User: The target is a phage tail protein from Burkholderiales, possibly just one domain of it: MNVTINTTPTQQIIAAAVREAEVIDGAGRAIKLRKPGVLAQFRLVEAVGDAAKNAVYMGMCMPLLFVASIDGEDVEPIARKSELEALINRLGEEGVAAIMAKVDEVFGASDPEADKAALKKSQQPPQ

The starting design is an 89-residue minibinder: SEEVKILIALLSLSLEQMLDILIEYMDSGDGDGDELYEKFLSVLSEIFKILIKAKSSASDEEDREEIEELLDRTFDIQIKIWIRMWKNQ

Predicted complex (target, then binder):
Amino acid sequence: MNVTINTTPTQQIIAAAVREAEVIDGAGRAIKLRKPGVLAQFRLVEAVGDAAKNAVYMGMCMPLLFVASIDGEDVEPIARKSELEALINRLGEEGVAAIMAKVDEVFGASDPEADKAALKKSQQPPQ
Amino acid sequence: SEEVKILIALLSLSLEQMLDILIEYMDSGDGDGDELYEKFLSVLSEIFKILIKAKSSASDEEDREEIEELLDRTFDIQIKIWIRMWKNQ
């Protein structure tokens, strides 16, 4: 039985549409996550250069683009490889693990049928 | 702009076909191996680069919006793959 006020249905719908989340990592840091825009992905590929060809390396780096703030302080967009590495060092194993788990929970549950429907719309020119 | 519209349609079809294959692979017994996922990521990276270049060349705002939608779909597929590969670790 809940004795605490949960979010309203309207707030739940808005949160799902925006795709924001928070997680407390093993070090006690409050990490706020937001789905990055496509420009952030482009900048990451440019920042890491040839390392972008390494799919394992890119898979380890991409969850970090979801980090919007740590303990209420906004995180600057990543523009250089050194900034990415500094963020990894700041978060450590506990921070990165918490981020990856939350990204899986909130952003990994996309509906494949909705994705296919969206792609089929792009195959049809407007009339 | 007709060249851009054709490109959008072709890339959208390619992404749909890749998504179909990906879903089947993830559901199969082979979905625990990362080799196909790495090939998909390589192709998706090339599609992403093509879409970025097409967006910079497009003069029609409607075409730019469609390209942005395809970039979002490409990114969503990449996220599915990365999460699956992470779970395979």

Where does it sit?

Expert: The binder's first helix lies along target residues P112 to Q123. Its second and third meet a largely hydrophobic surface including target V38, F42, M62 and F66, and the third also reaches target K35, M100 and D104. All structures and binding effects here come from computation, not measurement.

User: What does K87E do, in the binder's third helix?

Expert: It ranks worse than the start and is dropped. K87 forms a salt bridge with target D104, whereas with glutamate the binder cannot be placed reliably. Bringing like charges together is the likely cause.

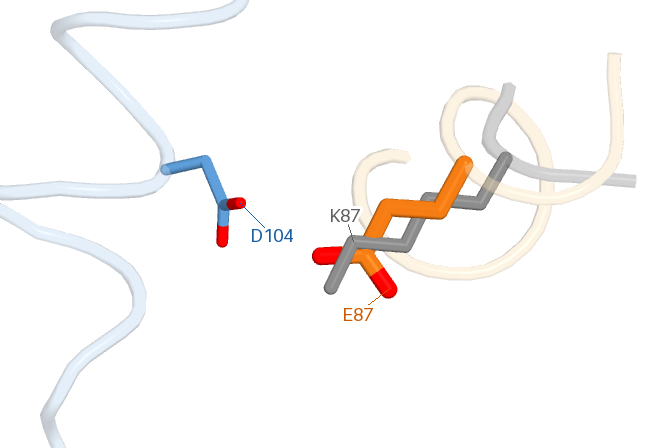
K87E beside target D104, with the old side chain gray, the new one orange and target residues blue. Here and below, any dashes link polar atoms that lie close in one sampled model; some don't hold up in repeat predictions, and the text doesn't count them.

User: And F48I with F75R?

Expert: The pair ranks about the same, so the start stays. I48 loses the phenylalanine's contact with target Q41 and F42. R75 gives up target M62 but hydrogen-bonds to target Q41 and the P36 backbone, which may offset the lost packing.

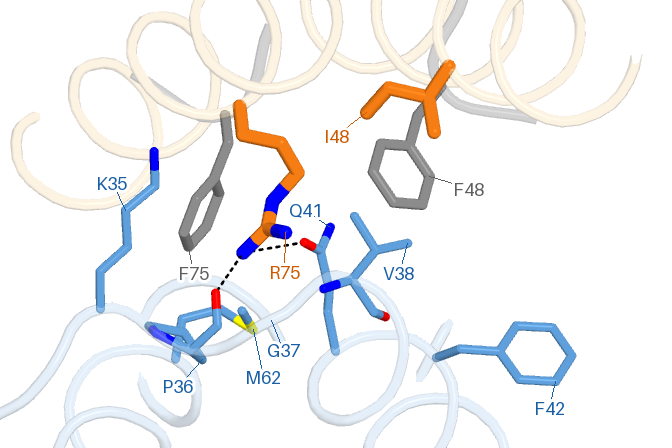
F75R and F48I with target P36, V38, Q41, F42 and M62.

User: What about L15M and E16I in the first helix?

Expert: Together they rank better and become the running best. M15 keeps the contact with target L119. I16 still lies against target L119 and K120, though the glutamate's salt bridge to K120 and hydrogen bond to Q123 are gone. Nonpolar cover may suit this stretch, but neither substitution is tested alone.

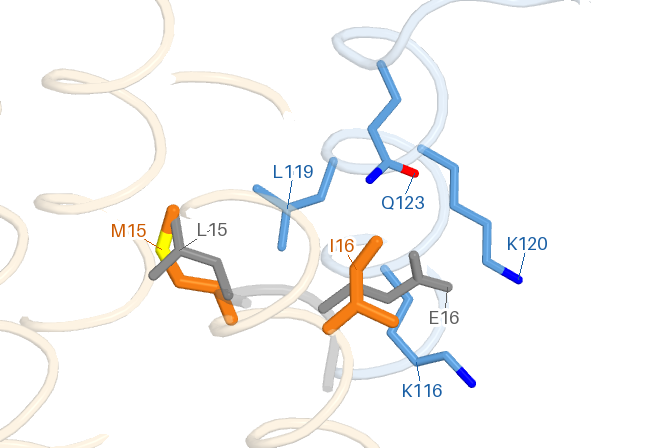
E16I and L15M with target K116, L119, K120 and Q123.

User: Next, L13M and F48Y?

Expert: The ranking holds level, and neither is kept. Either residue at 13 only grazes target Q123. Y48 gains a hydrogen bond to the target's V38 backbone but loses contact with F42, plausibly an even trade.

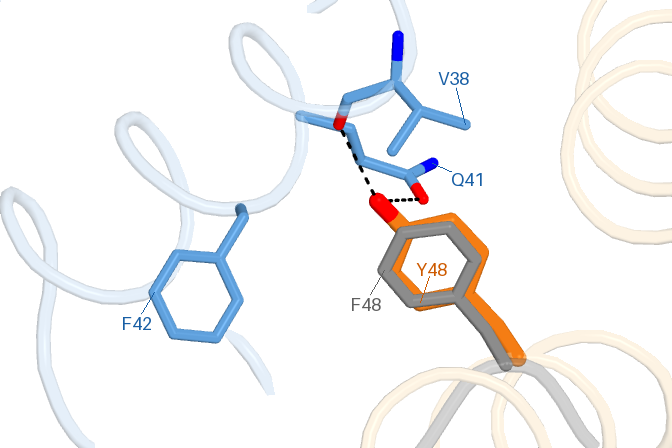
F48Y with target V38, Q41 and F42.

User: How does L71I fare?

Expert: It ranks better and is carried forward. In the third helix, the leucine hardly reaches target V38, while isoleucine settles against it. Branching nearer the backbone probably fits that small hydrophobic side chain more closely.

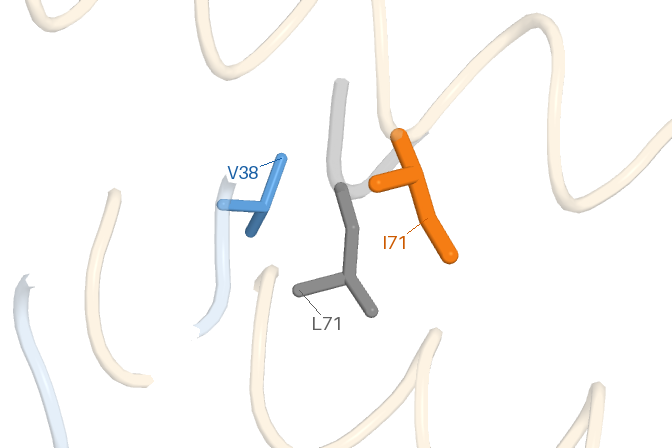
L71I beside target V38.

User: What happens with L13S, S45N, K49L and K80S?

Expert: This set ranks better, giving a new running best. Two second-helix positions join the interface: N45 hydrogen-bonds to the target's A52 backbone and meets A55 and M58, while L49 rests on target V45 and A52. S80 touches target A109, giving up the lysine's bonds to S110 and D115, and S13 stays marginal. The binder also shifts, so no single substitution can take the credit.

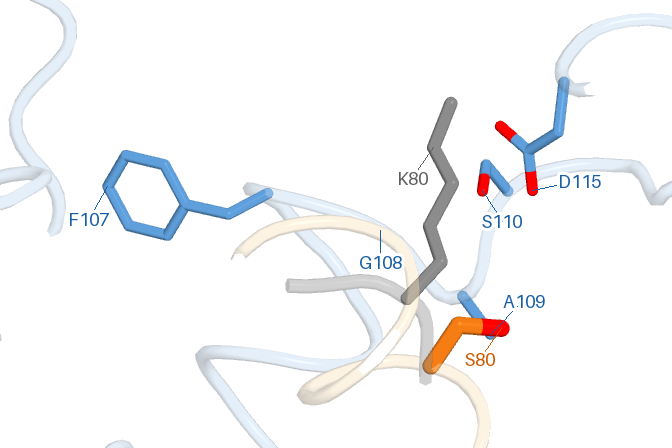
K80S with target G108, A109, S110 and D115.

User: And S56Y, in the second helix?

Expert: Its rank is essentially unchanged, and it is left out. Serine only brushes target F42, and the much larger ring merely skims F42 and E46.

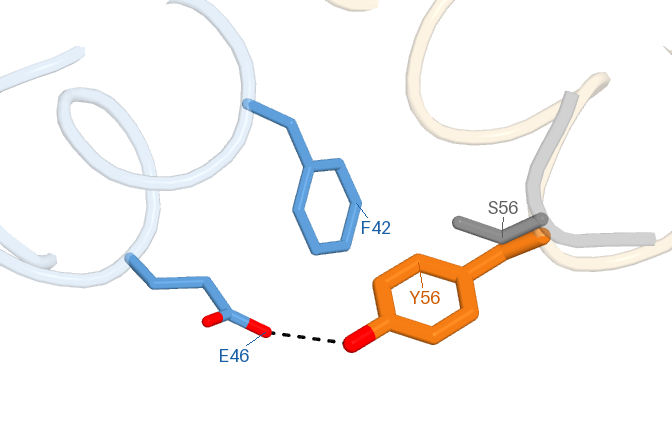
S56Y with target F42 and E46.

User: What about E38D, L49V, D72S and D76E?

Expert: They rank worse and are discarded. The shorter V49 loses target V45 and A52, and S72 loses the hydrogen bond to target Q41. E76 preserves the salt bridge with target K35, while D38 scarcely reaches the target. Binder N45 also leaves its patch, so lost second-helix contact may contribute.

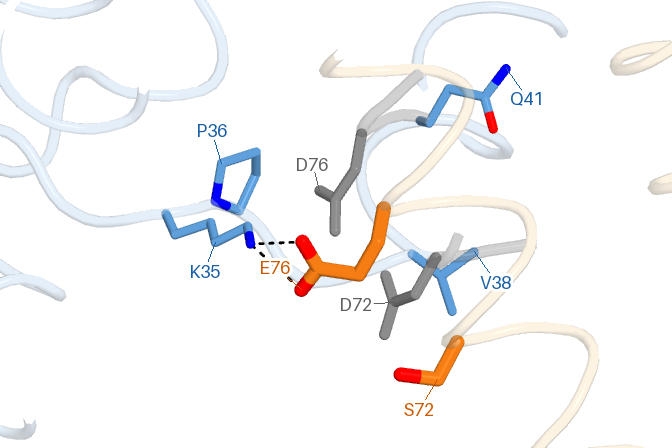
D76E and D72S with target K35, P36, V38 and Q41.

User: How do D20V and F75L do?

Expert: Far worse is how they rank, and the running best stands. Beforehand, D20 pairs with target K116, and F75 nestles among target P36, Q41, M62 and F66. Afterwards there is no dependable placement, so the loss of charge and the loss of the ring cannot be told apart.

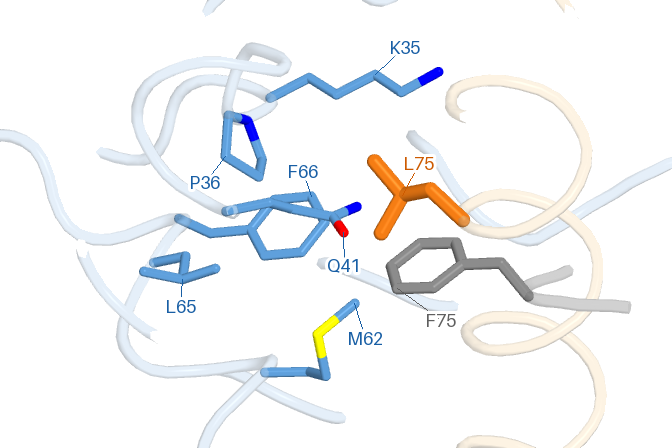
F75L with target P36, Q41, M62 and F66.

User: And D72R with K87R?

Expert: They rank on a par with the running best and are not adopted. R72 exchanges a hydrogen bond to target Q41 for contact with V38. R87 retains the salt bridge to target D104, consistent with positive charge being what matters there.

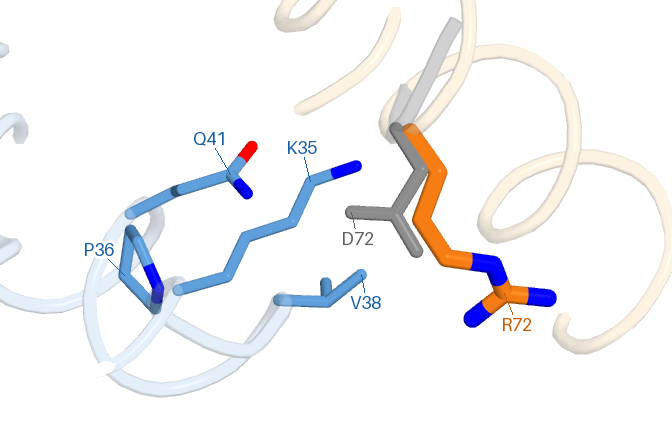
D72R with target K35, V38 and Q41.

User: What does S56K do?

Expert: It ranks about the same, so serine stays. Lysine reaches target F42 and forms a salt bridge with E46. Exposure to water and the cost of fixing a flexible chain may cancel the benefit.

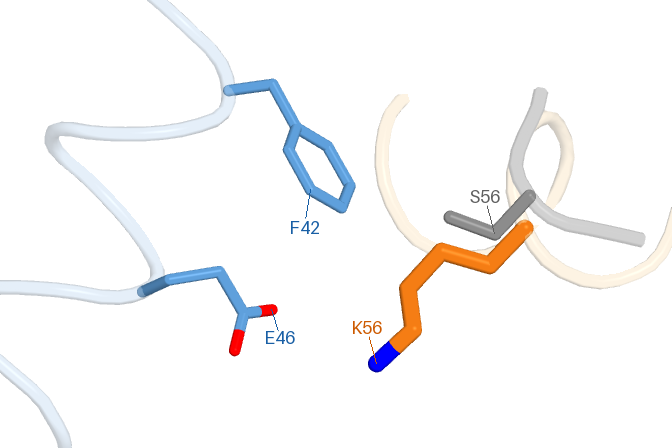
S56K with target F42 and E46.

User: And L70P, in the third helix?

Expert: The proline ranks better and joins the running best. L70 only brushes target L119 and S122, and P70 makes no lasting contact. Elsewhere, binder D20 and S56 settle against target K116 and F42, respectively. Proline usually strains a helix, and the contacts don't clearly explain this gain.

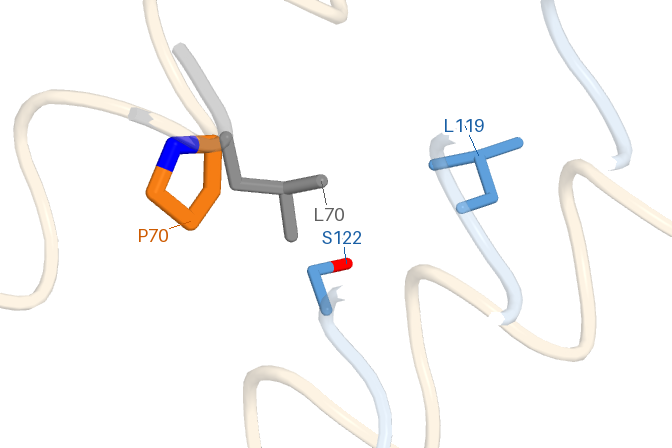
L70P with target L119 and S122.

User: What about I83R?

Expert: That ranks worse and is dropped. Isoleucine lies against target V103 and D104, whereas arginine gains a salt bridge with D104 but loses V103. The added charge pair apparently doesn't pay for a long, charged side chain here.

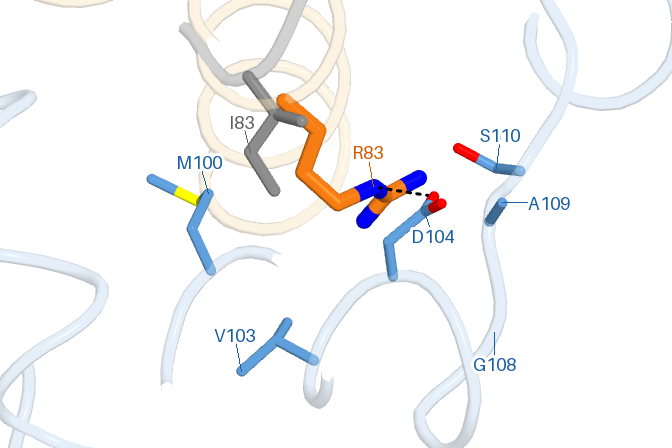
I83R with target M100, V103 and D104.

User: Next, S12D and I52Y?

Expert: The pair ranks worse, so neither stays. Both keep their earlier contacts, and they add hydrogen bonds, D12 to target S122 and Y52 to target E46. Polar groups near target L119 and F42 may be costly to strip of water, but the contacts leave the cause open.

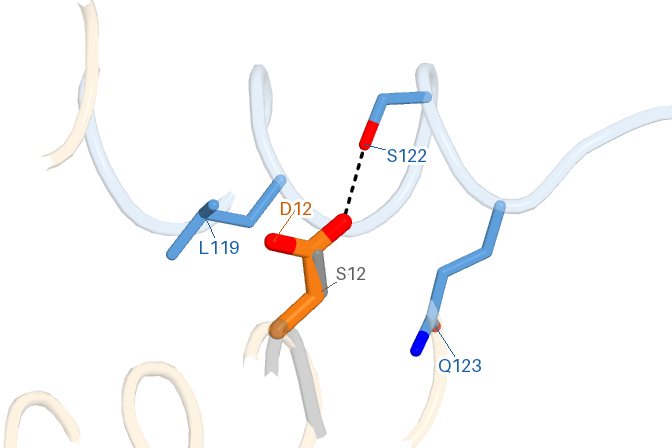
S12D with target L119, S122 and Q123.

User: How about L49D and R73F?

Expert: These rank far worse and are set aside. D49 loses the leucine's contact with target V45, A52 and K53, and binder N45 comes away from target A55 and M58. F73 keeps target A118 and L119 and adds D115. A charge facing the hydrophobic patch at 49 is the likelier problem, though it isn't isolated.

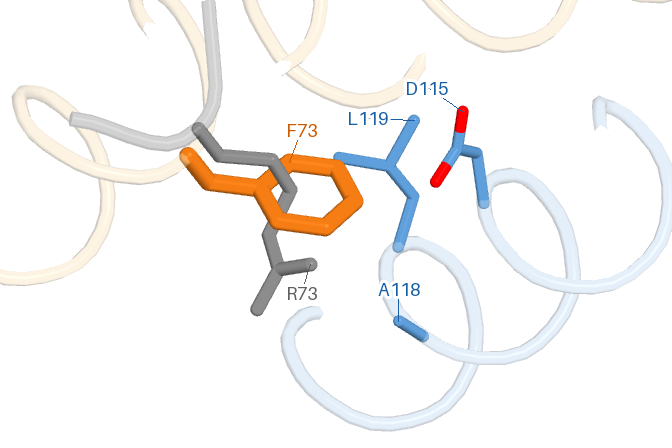
R73F with target D115, A118 and L119.

User: And I23Y, N45Q, W82H and I83F?

Expert: The group ranks far worse, leaving the running best intact. H82 shifts toward target A55 and M58, losing the tryptophan's contact with V56, M60 and M100. Q45 loses the hydrogen bond to the target's A52 backbone. Y23 trades target E113 for a hydrogen bond to D115, and F83 adds target M100. The losses at 45 and 82 are plausible causes.

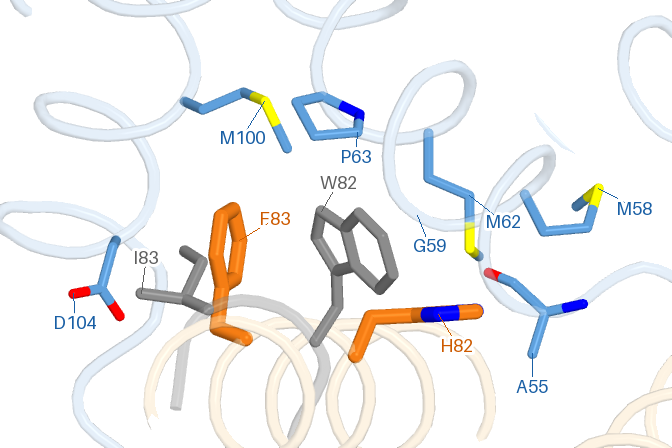
W82H and I83F with target A55, M58, G59, M100 and D104.

User: What comes of F48W with F75I?

Expert: They rank far worse and are not kept. W48 hydrogen-bonds to target Q41 but loses M62. I75 retains target Q41 and M62 while losing P36, L65 and F66, suggesting that it is too short to fill the phenylalanine's space.

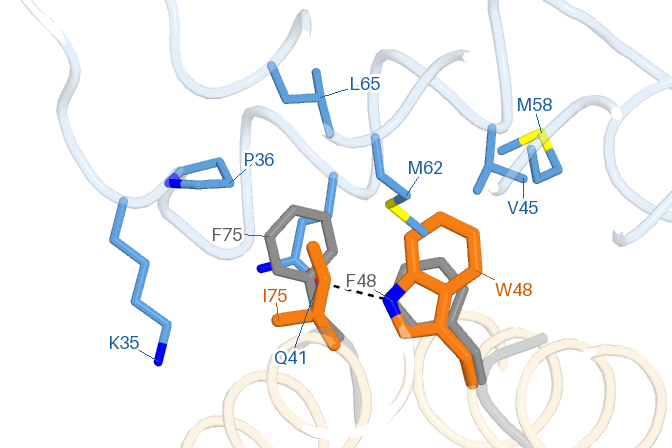
F75I and F48W with target P36, Q41, V45, M58, M62 and L65.

User: What about L19F, E69S, I83T and R84A?

Expert: The ranking barely moves, and the running best stays. F19 adds target L119 to the leucine's contacts, while T83 loses target V103 but hydrogen-bonds to D104. Binder positions 69 and 84 are peripheral before and after. Gains and losses may balance.

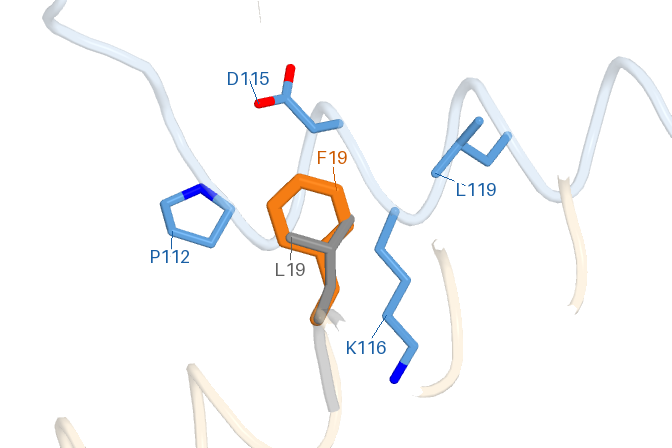
L19F with target P112, D115, K116 and L119.

User: And L19Y with I83F?

Expert: This combination ranks better and is kept. Y19 retains target P112, D115 and K116, adds L119 and hydrogen-bonds to D115. F83 extends beyond target V103 and D104 to P63 and M100. Both rings seem to fill available space, though their shares are unknown. I83F also appears in a far worse set, so its partners matter.

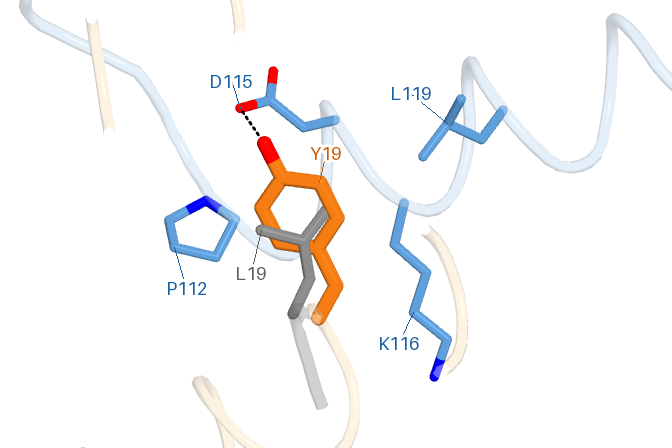
L19Y with target P112, D115, K116 and L119.

User: Which design is best overall?

Expert: That one, which carries L13S, L15M, E16I, L19Y, S45N, K49L, L70P, L71I, K80S and I83F. It ranks far better than the start, with a confidently predicted interface: SEEVKILIALLSSSMIQMYDILIEYMDSGDGDGDELYEKFLSVLNEIFLILIKAKSSASDEEDREEIEEPIDRTFDIQISIWFRMWKNQ

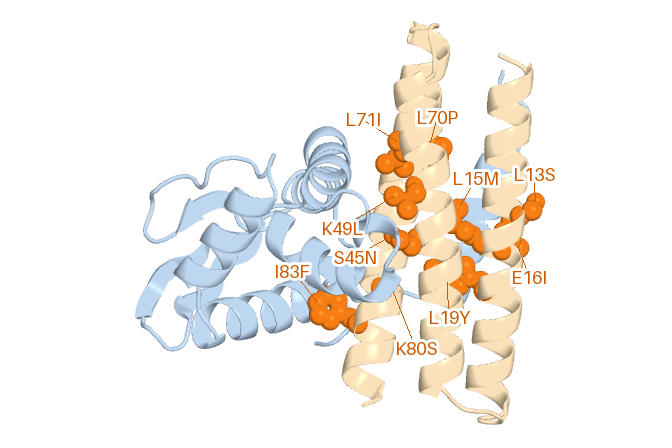
The final complex, with the target pale blue, the binder pale orange and side chains that differ from the start as orange spheres.

User: What does this target want from a binder?

Expert: The predictions favor well-fitted hydrophobic side chains on all three binder helices, although many substitutions are only seen in groups. On the first, M15, I16 and Y19 cover target L119 and its neighbors, with the tyrosine's hydroxyl reaching D115. On the second, F48, L49 and I52 surround target V45, while N45 bonds to the target's A52 backbone. On the third, I71 fits target V38, F75 fills the space by target M62 and F66, and W82 and F83 cover target M100.

They also favor keeping complementary charges: lysine or arginine at binder 87 for target D104, an acid at 76 for target K35, and probably D20 for target K116.

They disfavor glutamate at 87 and arginine at 83. Less certainly, avoid valine or aspartate at 49, histidine at 82, and leucine or isoleucine at 75, although arginine at 75 is tolerated alongside F48I. An extra hydrogen bond or salt bridge does not by itself ensure better predicted binding.